# Fitting a nanobody to a DUF4145 domain-containing protein

The site on this DUF4145 domain-containing protein poses a mixed chemical problem. Helical tryptophans offer a hydrophobic surface, an adjoining loop presents polar backbone groups, and nearby helices carry an arginine and several acidic side chains. A binder has to cover the hydrophobic part while finding partners for any polar groups it buries.

The target sequence is: MAMRQAADRFLEQAQRDPTILLEDLRHGEIVTASRNLEGTYIMRLFAEFETGARQYWDATWGTDIKTYNLFEALAARRSIPDTDLENGHRVRDFRNSLVHEREDQPEPLEVAVARKYLCTFFSYLPVQW

The starting nanobody (VHH) is: QVQLQESGGGLVQAGGSLRLSCAASGRVFSIDFSGWYRQAPGKERELVATIDDDDSTKYADSVRGRFTIARDNAKNTVYLQMNSLNPEDTAVYYCNAILRERGEPRLSDYWGQGTQVTVSS

Computed backbone of the complex, before any changes:
Amino acid sequence: MAMRQAADRFLEQAQRDPTILLEDLRHGEIVTASRNLEGTYIMRLFAEFETGARQYWDATWGTDIKTYNLFEALAARRSIPDTDLENGHRVRDFRNSLVHEREDQPEPLEVAVARKYLCTFFSYLPVQW
Amino acid sequence: QVQLQESGGGLVQAGGSLRLSCAASGRVFSIDFSGWYRQAPGKERELVATIDDDDSTKYADSVRGRFTIARDNAKNTVYLQMNSLNPEDTAVYYCNAILRERGEPRLSDYWGQGTQVTVSS
Repeated sequence: MAMRQAADRFLEQAQRDPTILLEDLRHGEIVTASRNLEGTYIMRLFAEFETGARQYWDATWGTDIKTYNLFEALAARRSIPDTDLENGHRVRDFRNSLVHEREDQPEPLEVAVARKYLCTFFSYLPVQW
Repeated sequence: QVQLQESGGGLVQAGGSLRLSCAASGRVFSIDFSGWYRQAPGKERELVATIDDDDSTKYADSVRGRFTIARDNAKNTVYLQMNSLNPEDTAVYYCNAILRERGEPRLSDYWGQGTQVTVSS
């Protein structure tokens, strides 16, 4: 197998399961690579859920809206508990910290935690609209 | 707590105009999003027009150019000016607001009871 094909396959597998990167790196490199890879997965997860939430918002309300206000308005419309809304905002804030450099960084989020928070928030939206 | 009161509905001839008002009463701190929906007999409720706290608006295609949404924050009131009415505009019109109550940290979603608009041919 050519090294380029093997690298591409490894990267595709690592996107599905980031823990395989930890087996191939030294400790310092493992932490850095794990953070970058987890950040990539969290950004992709967030984009998928944000798209669904915006489709619901556009169908029912229809104005352009910043993502912070989107979460707040959906929580009001769907009676989403404060804790679940706050957890959704933690994912939003962490994702924003990955896109824009800033002086303060939020606590790191694991992909499994981010997925749980987004799935919980999204579960309050109807299946079809 | 908070109540939305619609007014201004009624019977009008085709080509006429009506102005709907929706006043929020009670412990209102701010109205962040508000709008009008309508439901004709045998049909699903549909969006008509919305306005947010920076005056961004959206209209259903069927009313664009004929209807105008506006708000008066001092009165906690949202308006729908309806011009060039036709019989297909006949429906119950519902006010909706997503607002913050005084003393509450989160937004709440409120609906009015609806006002009938009937356009005769």

All structures and changes in binding described here are computed, with none measured. Numbering runs sequentially along each chain rather than following an antibody scheme.

In the starting model, binder Phe33 in CDR1 and Ile98 in CDR3 cover target Trp57 and Trp61. Framework Tyr37 and CDR2 residues Thr50 and Lys58 hydrogen-bond to the target backbone. In CDR3, Arg106 faces the target's acidic patch and Asp109 pairs with target Arg77. This design is the first running best, and each round builds on the running best of the moment.

## Around target Trp61 and Thr63

Round 1 makes Ser56Asp in CDR2, and its predicted effect on binding is to weaken it. Binder Ser56 only grazes target Thr63, yet with aspartate the nanobody cannot be placed reliably. A negative charge may be unwelcome near this target loop, which includes Asp64. Serine stays.

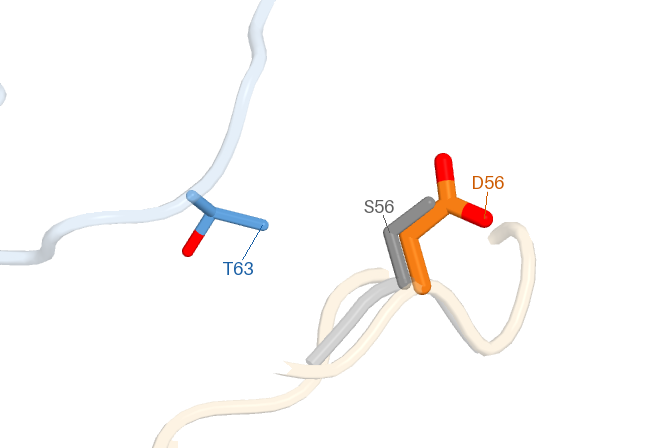
Ser56Asp beside target Thr63, with the old side chain in gray, the new one in orange and target residues in blue. The close-ups each come from a single predicted structure, whose polar contacts are dashed; the text counts only contacts that most of the models share.

In round 2, the computed verdict on Ser34Met in CDR1 is reduced binding. Binder Ser34 makes marginal contact with target Trp61, and the methionine variant has no dependable binding geometry. A longer side chain may lack room here, and the substitution is dropped.

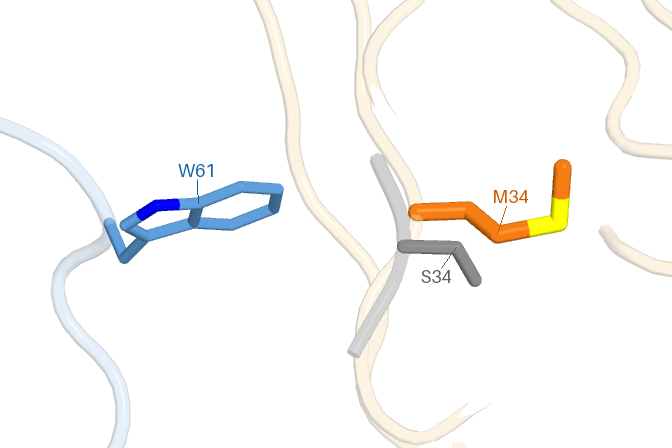
Ser34Met beside target Trp61.

With Thr50Tyr in CDR2, the round 3 binder is expected to underperform the running best. Binder Thr50 rests against target Trp61 and hydrogen-bonds to its backbone, whereas the variant's placement is uncertain. Tyrosine also has a hydroxyl, but probably holds it too far out to make the same bond. Threonine is kept.

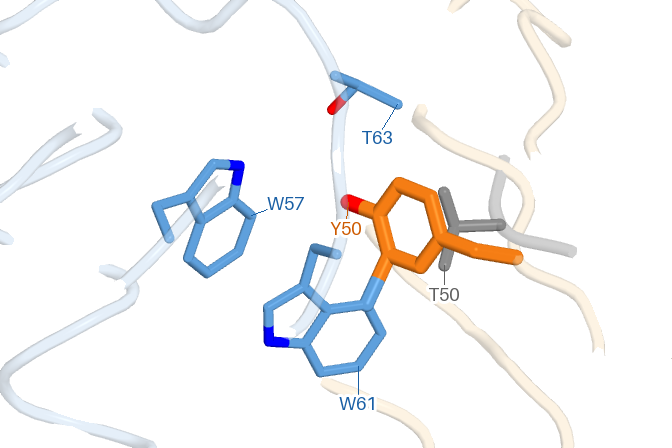
Thr50Tyr with target Trp57, Trp61 and Thr63.

## CDR3 and the acidic patch

What Arg106His in CDR3 does to predicted binding in round 4 is strengthen it greatly. The arginine forms salt bridges with target Glu72, Asp82 and Glu86 and touches Leu85. Histidine instead hydrogen-bonds to Glu72 and Glu86 while nestling against Glu72, Asp82 and Leu85. Elsewhere, the backbone of binder Leu107 gains a hydrogen bond to target Glu72 and binder Ile98 reaches target Ala73, though framework Leu47 loses touch with target Trp61.

Exposed salt bridges often yield little because water competes for the charges, and the compact ring may let CDR3 settle more closely. This variant becomes the running best.

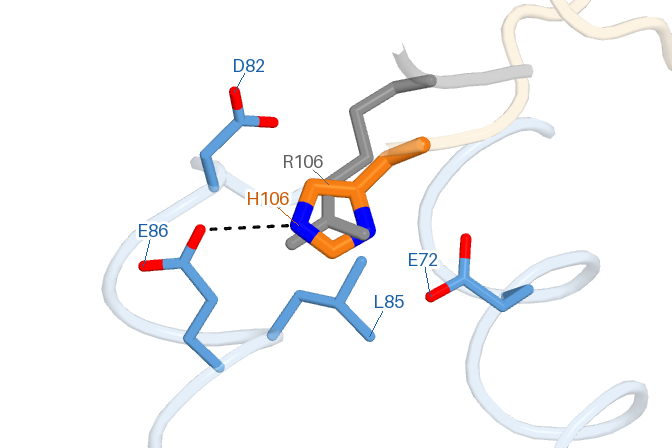
Arg106His among target Glu72, Asp82, Leu85 and Glu86.

## The hydrophobic patch and its edge

Round 5 combines Phe33Ile/Ser34Tyr/Ile98Pro/His106Asn across CDR1 and CDR3, and the modelled verdict is reduced binding. Binder Phe33 and Ile98 both cover target Trp57 and Ala73, but the variant docks differently. Its Ile33 meets target Asn96, Tyr34 skims target His100, Pro98 lies against target Val99, and Asn106 hydrogen-bonds to target Asp24. Changing the hydrophobic and polar anchors together may undo the original fit, though no single substitution can be blamed. None is kept.

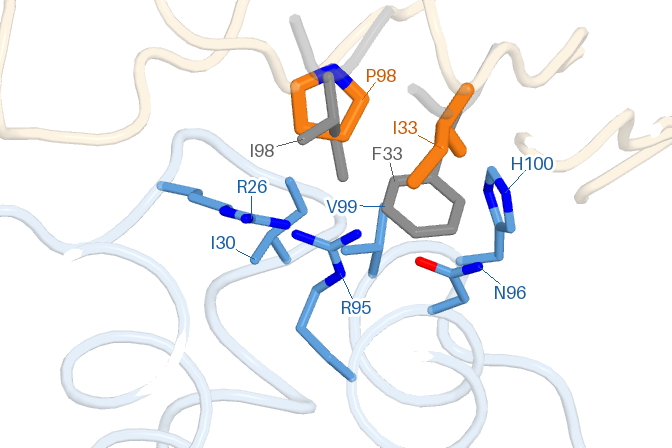
Phe33Ile and Ile98Pro, with the old binder laid onto the new pose near target Asn96, Val99 and His100.

As long as Phe33His is included, as in round 6, the binder is predicted to trail the running best. Binder Phe33 contacts target Trp57, Ile65 and Ala73, while histidine keeps Trp57 and Ile65 but loses Ala73. A smaller, more polar ring seems a poorer cover for this nonpolar surface, and phenylalanine stays.

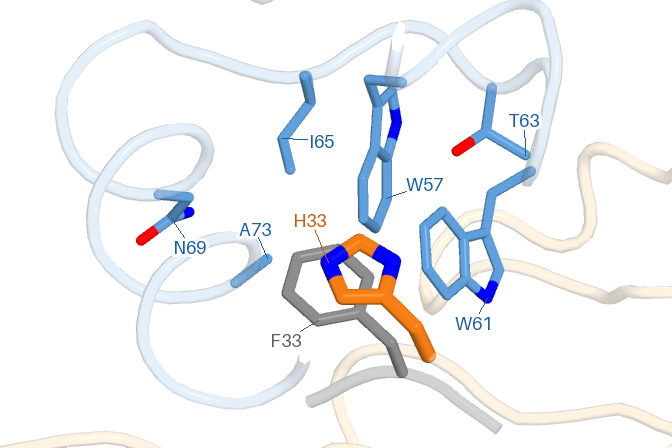
Phe33His with target Trp57, Trp61, Ile65 and Ala73.

Round 7 makes Ser108Leu in CDR3, which weakens computed binding. Both side chains only brush target Ala76, and binder Ile98 even gains contact with target Arg77. The contacts do not explain the loss. Serine is retained.

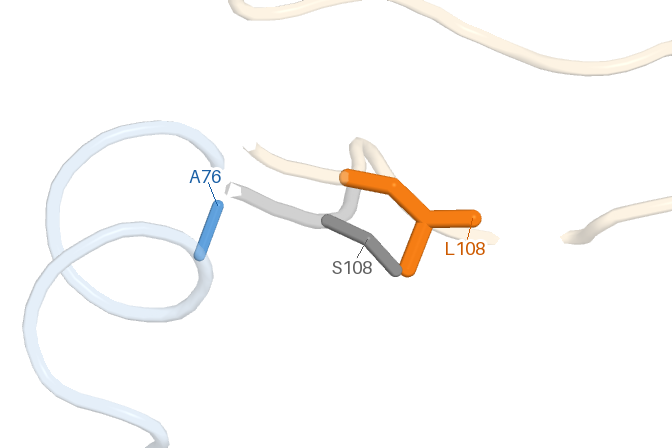
Ser108Leu beside target Ala76.

The predicted verdict on Phe33Lys in round 8 is sharply reduced binding. The ring that covers target Trp57, Ile65 and Ala73 is gone, and no trustworthy arrangement of the complex emerges. Burying a charge among these side chains is likely to be costly, so this again suggests a preference for a nonpolar residue. Lysine is discarded.

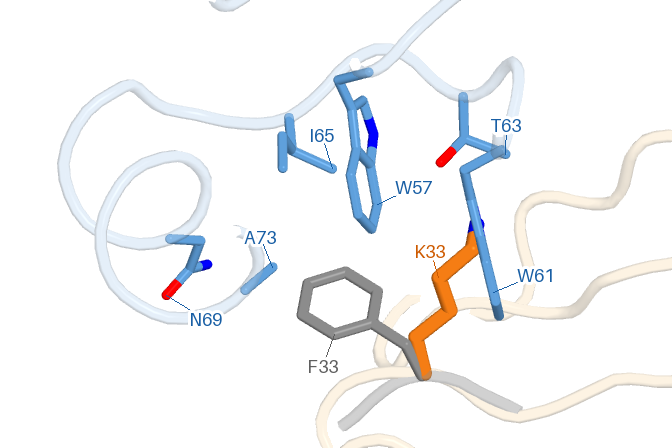
Phe33Lys, with the variant laid onto the earlier design's pose near target Trp57, Ile65 and Ala73.

## Across the target's loop and helices

Carrying Ser34Ala/Asp52Ser/Lys58Asn/His106Arg, the round 9 binder is expected to fall short of the running best. Binder Ala34 remains at the fringe of target Trp61. In CDR2, Ser52 sits against target Thr63, which Asp52 only grazes, and Asn58 keeps the lysine's contact with target Gly62. Binder Leu47 and Ile98 regain target Trp61.

Arg106 restores salt bridges to target Glu72 and Glu86, but the backbone bond from binder Leu107 to Glu72 disappears. Round 4 makes the arginine a plausible cause, although it is not isolated here. The set is not carried forward.

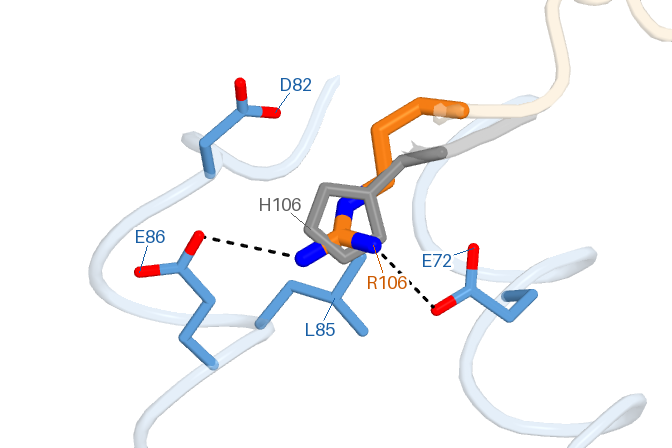
His106Arg with target Glu72, Asp82, Leu85 and Glu86.

What Val28Ile/Ser56Asp/His106Arg/Asp109Glu does to modelled binding in round 10 is weaken it severely. Binder Val28 in CDR1 has no persistent target contact, while Asp109 lies against target Ala76 and forms a salt bridge with Arg77. The variant's geometry is too uncertain to assign new contacts. Ser56Asp and arginine at 106 have each fared worse separately, so the result says little about Ile28 or Glu109. The running best stands.

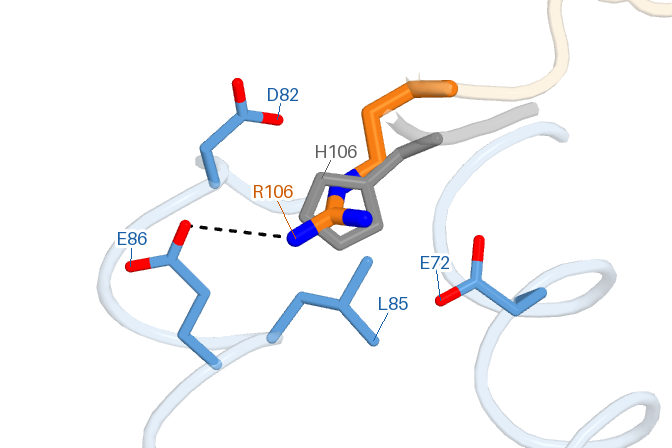
His106Arg, one of this round's substitutions, near target Glu72, Asp82, Leu85 and Glu86.

For Thr50Met/Asp52Ala/Ser56Leu/Asp109Asn in round 11, the computed verdict is greatly reduced binding. The CDR2 substitutions strip polar groups from beside the target loop, including the Thr50 hydroxyl, and Asn109 lacks the charge to pair with target Arg77. Either loss could matter, but the variant finds no convincing position and the causes cannot be separated. All are dropped.

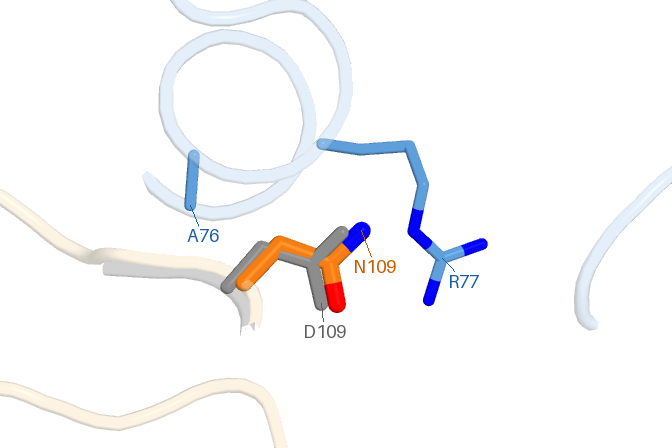
Asp109Asn, with the variant laid onto the earlier design's pose beside target Ala76 and Arg77.

With Leu107Phe in CDR3, the round 12 binder is predicted to lag far behind the running best. Binder Leu107 leans on target Glu72 and hydrogen-bonds to it through the backbone, while the variant cannot be docked with certainty. Phenylalanine has the same backbone, so its bulky, rigid ring may be what disturbs the fit. Leucine stays.

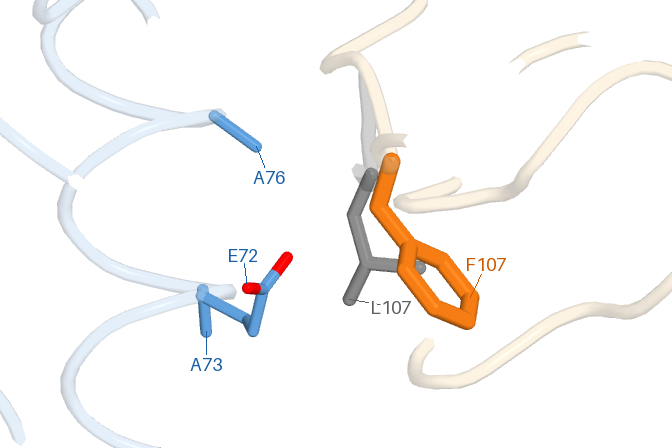
Leu107Phe, with the variant laid onto the earlier design's pose near target Glu72, Ala73 and Ala76.

Round 13 makes Phe33Tyr, and the expected effect is weaker binding. Tyrosine retains target Trp57 and Ile65 and picks up Trp61, but loses Ala73, as histidine does. The added hydroxyl may shift the ring or be hard to satisfy in nonpolar surroundings. Phenylalanine is kept.

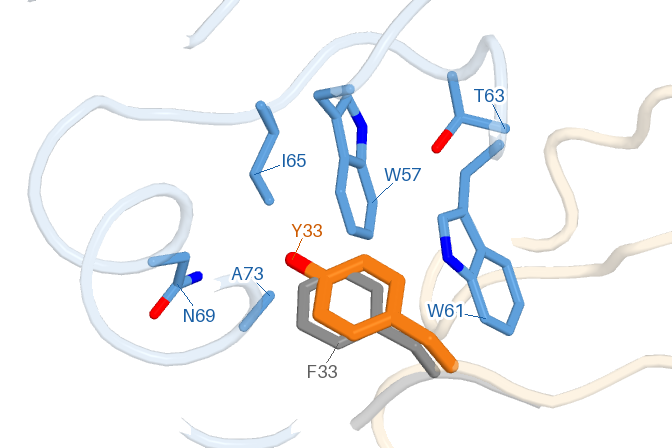
Phe33Tyr with target Trp57, Trp61, Ile65 and Ala73.

In round 14, the predicted verdict on Ser34Ala/Asp52Ser/Lys58Asn/Asp109Glu is improved binding. Where binder Asp52 only skims target Thr63 and Asp64, Ser52 hydrogen-bonds to Trp61 and Thr63. Binder Asn58 keeps contact with target Gly62 and adds a hydrogen bond to the Trp61 backbone. Binder Ala34 stays peripheral, and Glu109 preserves the aspartate's contacts with target Ala76 and Arg77.

Elsewhere, target Asn69 gains contact with binder Phe33 and a hydrogen bond with binder Asp53. Target Arg77 exchanges its hydrogen bond to binder Asn96 for one to binder Tyr37.

Short, neutral polar side chains plausibly suit the target loop, but the credit belongs to the set. Round 9 shares Ala34, Ser52 and Asn58 without showing these bonds, which suggests that they depend on the residues at binder positions 106 and 109. The whole set enters the running best.

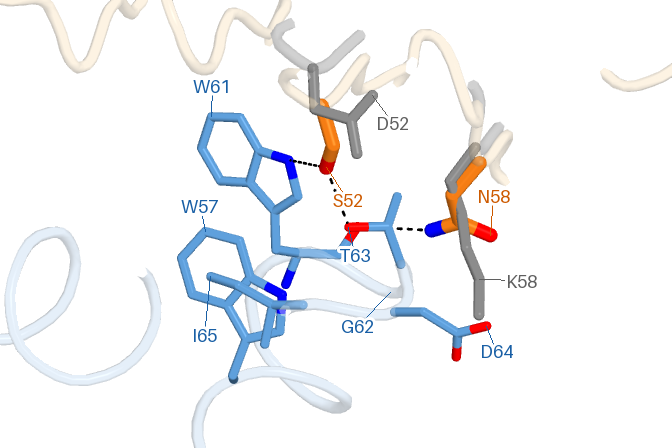
Lys58Asn and Asp52Ser along target Trp61, Gly62, Thr63 and Asp64.

## The rim of the acidic patch

With Pro105Arg in CDR3, the round 15 design is predicted to outbind the running best. Binder Pro105 has only glancing contact with target Glu72, whereas arginine forms a salt bridge with target Glu86. Unlike arginine at 106, it adds a positive charge while leaving His106 in place, which probably explains why the same residue helps here. Arg105 is carried forward.

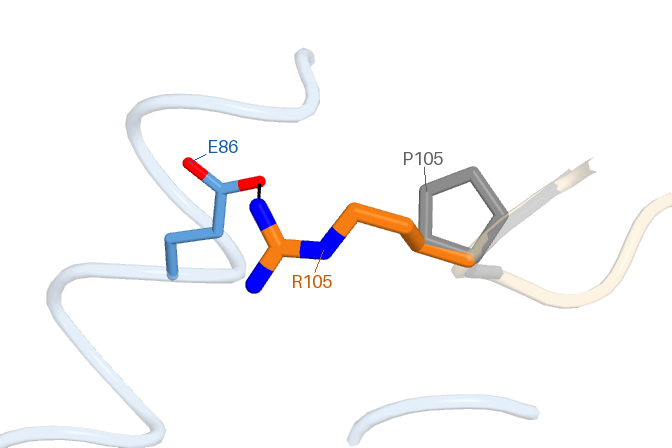
Pro105Arg beside target Glu86.

## CDR2 against the target loop

Round 16 applies Ser56Asp to the updated running best, and its computed effect is again to weaken binding. Serine lightly contacts target Thr63 and Asp64. Aspartate presses against Thr63 and hydrogen-bonds to the Asp64 backbone, but also brings its charge close to that residue's carboxylate. Binder Ile98 loses contact with target Arg77 as well. Repulsion appears to outweigh the added bond, consistent with round 1, and serine stays.

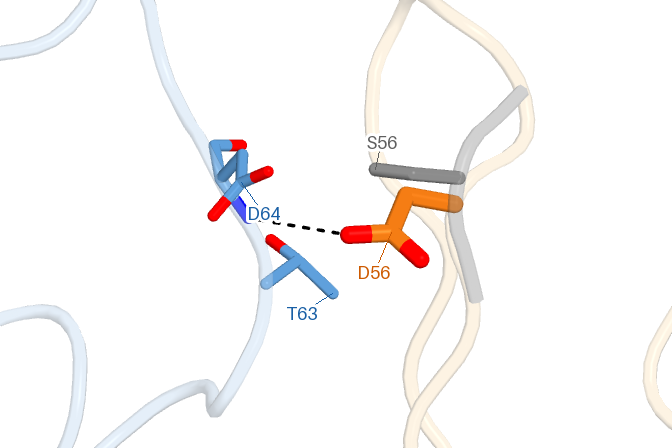
Ser56Asp with target Thr63 and Asp64.

The modelled verdict on Thr50Leu in round 17 is much reduced binding. Leucine still touches target Trp61 but cannot make threonine's hydrogen bond to its backbone. Other losses follow: binder Phe33 leaves target Asn69, binder Leu47 leaves target Trp61, and binder Tyr37 loses its bond to the backbone of target Thr60. Together with Thr50Tyr, this suggests that the position needs both small size and a well-placed hydroxyl. Threonine is retained.

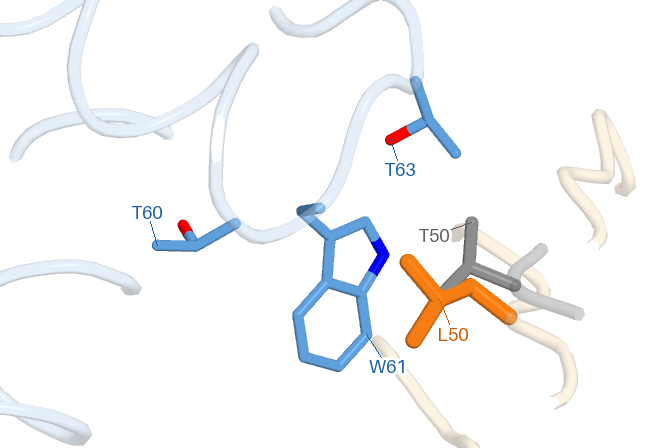
Thr50Leu with target Thr60, Trp61 and Thr63.

## The whole interface

The best design overall carries Ser34Ala/Asp52Ser/Lys58Asn/Pro105Arg/Arg106His/Asp109Glu, from rounds 4, 14 and 15. It is predicted to bind far better than the start, and its interface is modelled with confidence.

Its sequence is: QVQLQESGGGLVQAGGSLRLSCAASGRVFSIDFAGWYRQAPGKERELVATISDDDSTNYADSVRGRFTIARDNAKNTVYLQMNSLNPEDTAVYYCNAILRERGERHLSEYWGQGTQVTVSS

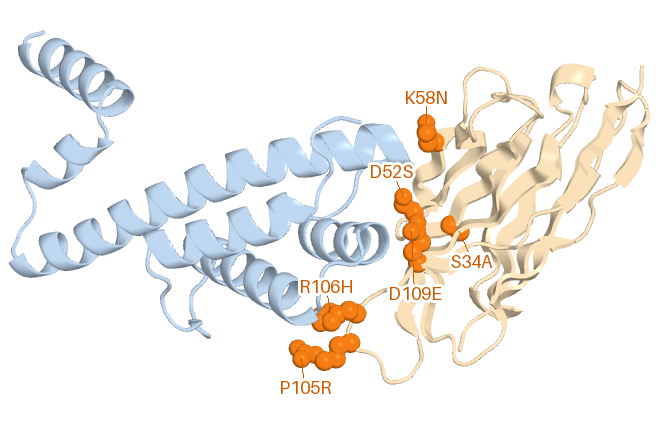
The final complex, with the target in pale blue, the binder in pale orange and side chains that differ from the start as orange spheres.

Over target Trp57, Ile65 and Ala73, the predictions favor nonpolar cover from binder Phe33, supported by Ile98. Along target Thr60 to Thr63, they favor neutral hydrogen-bonding groups: a compact Thr50, accompanied in the best design by Tyr37, Ser52 and Asn58. Target Arg77 is met by an acidic residue at binder position 109 and, in the final model, by hydrogen bonds with both Tyr37 and Asn96 of the binder. At the acidic patch, the preferred arrangement is histidine at 106, leucine at 107 with its backbone bonded to target Glu72, and arginine at 105 reaching target Glu86.

The predictions disfavor more polar or charged replacements for binder Phe33, larger side chains at 34, 50, 107 and 108, arginine in place of His106, and a negative charge at 56 beside target Asp64.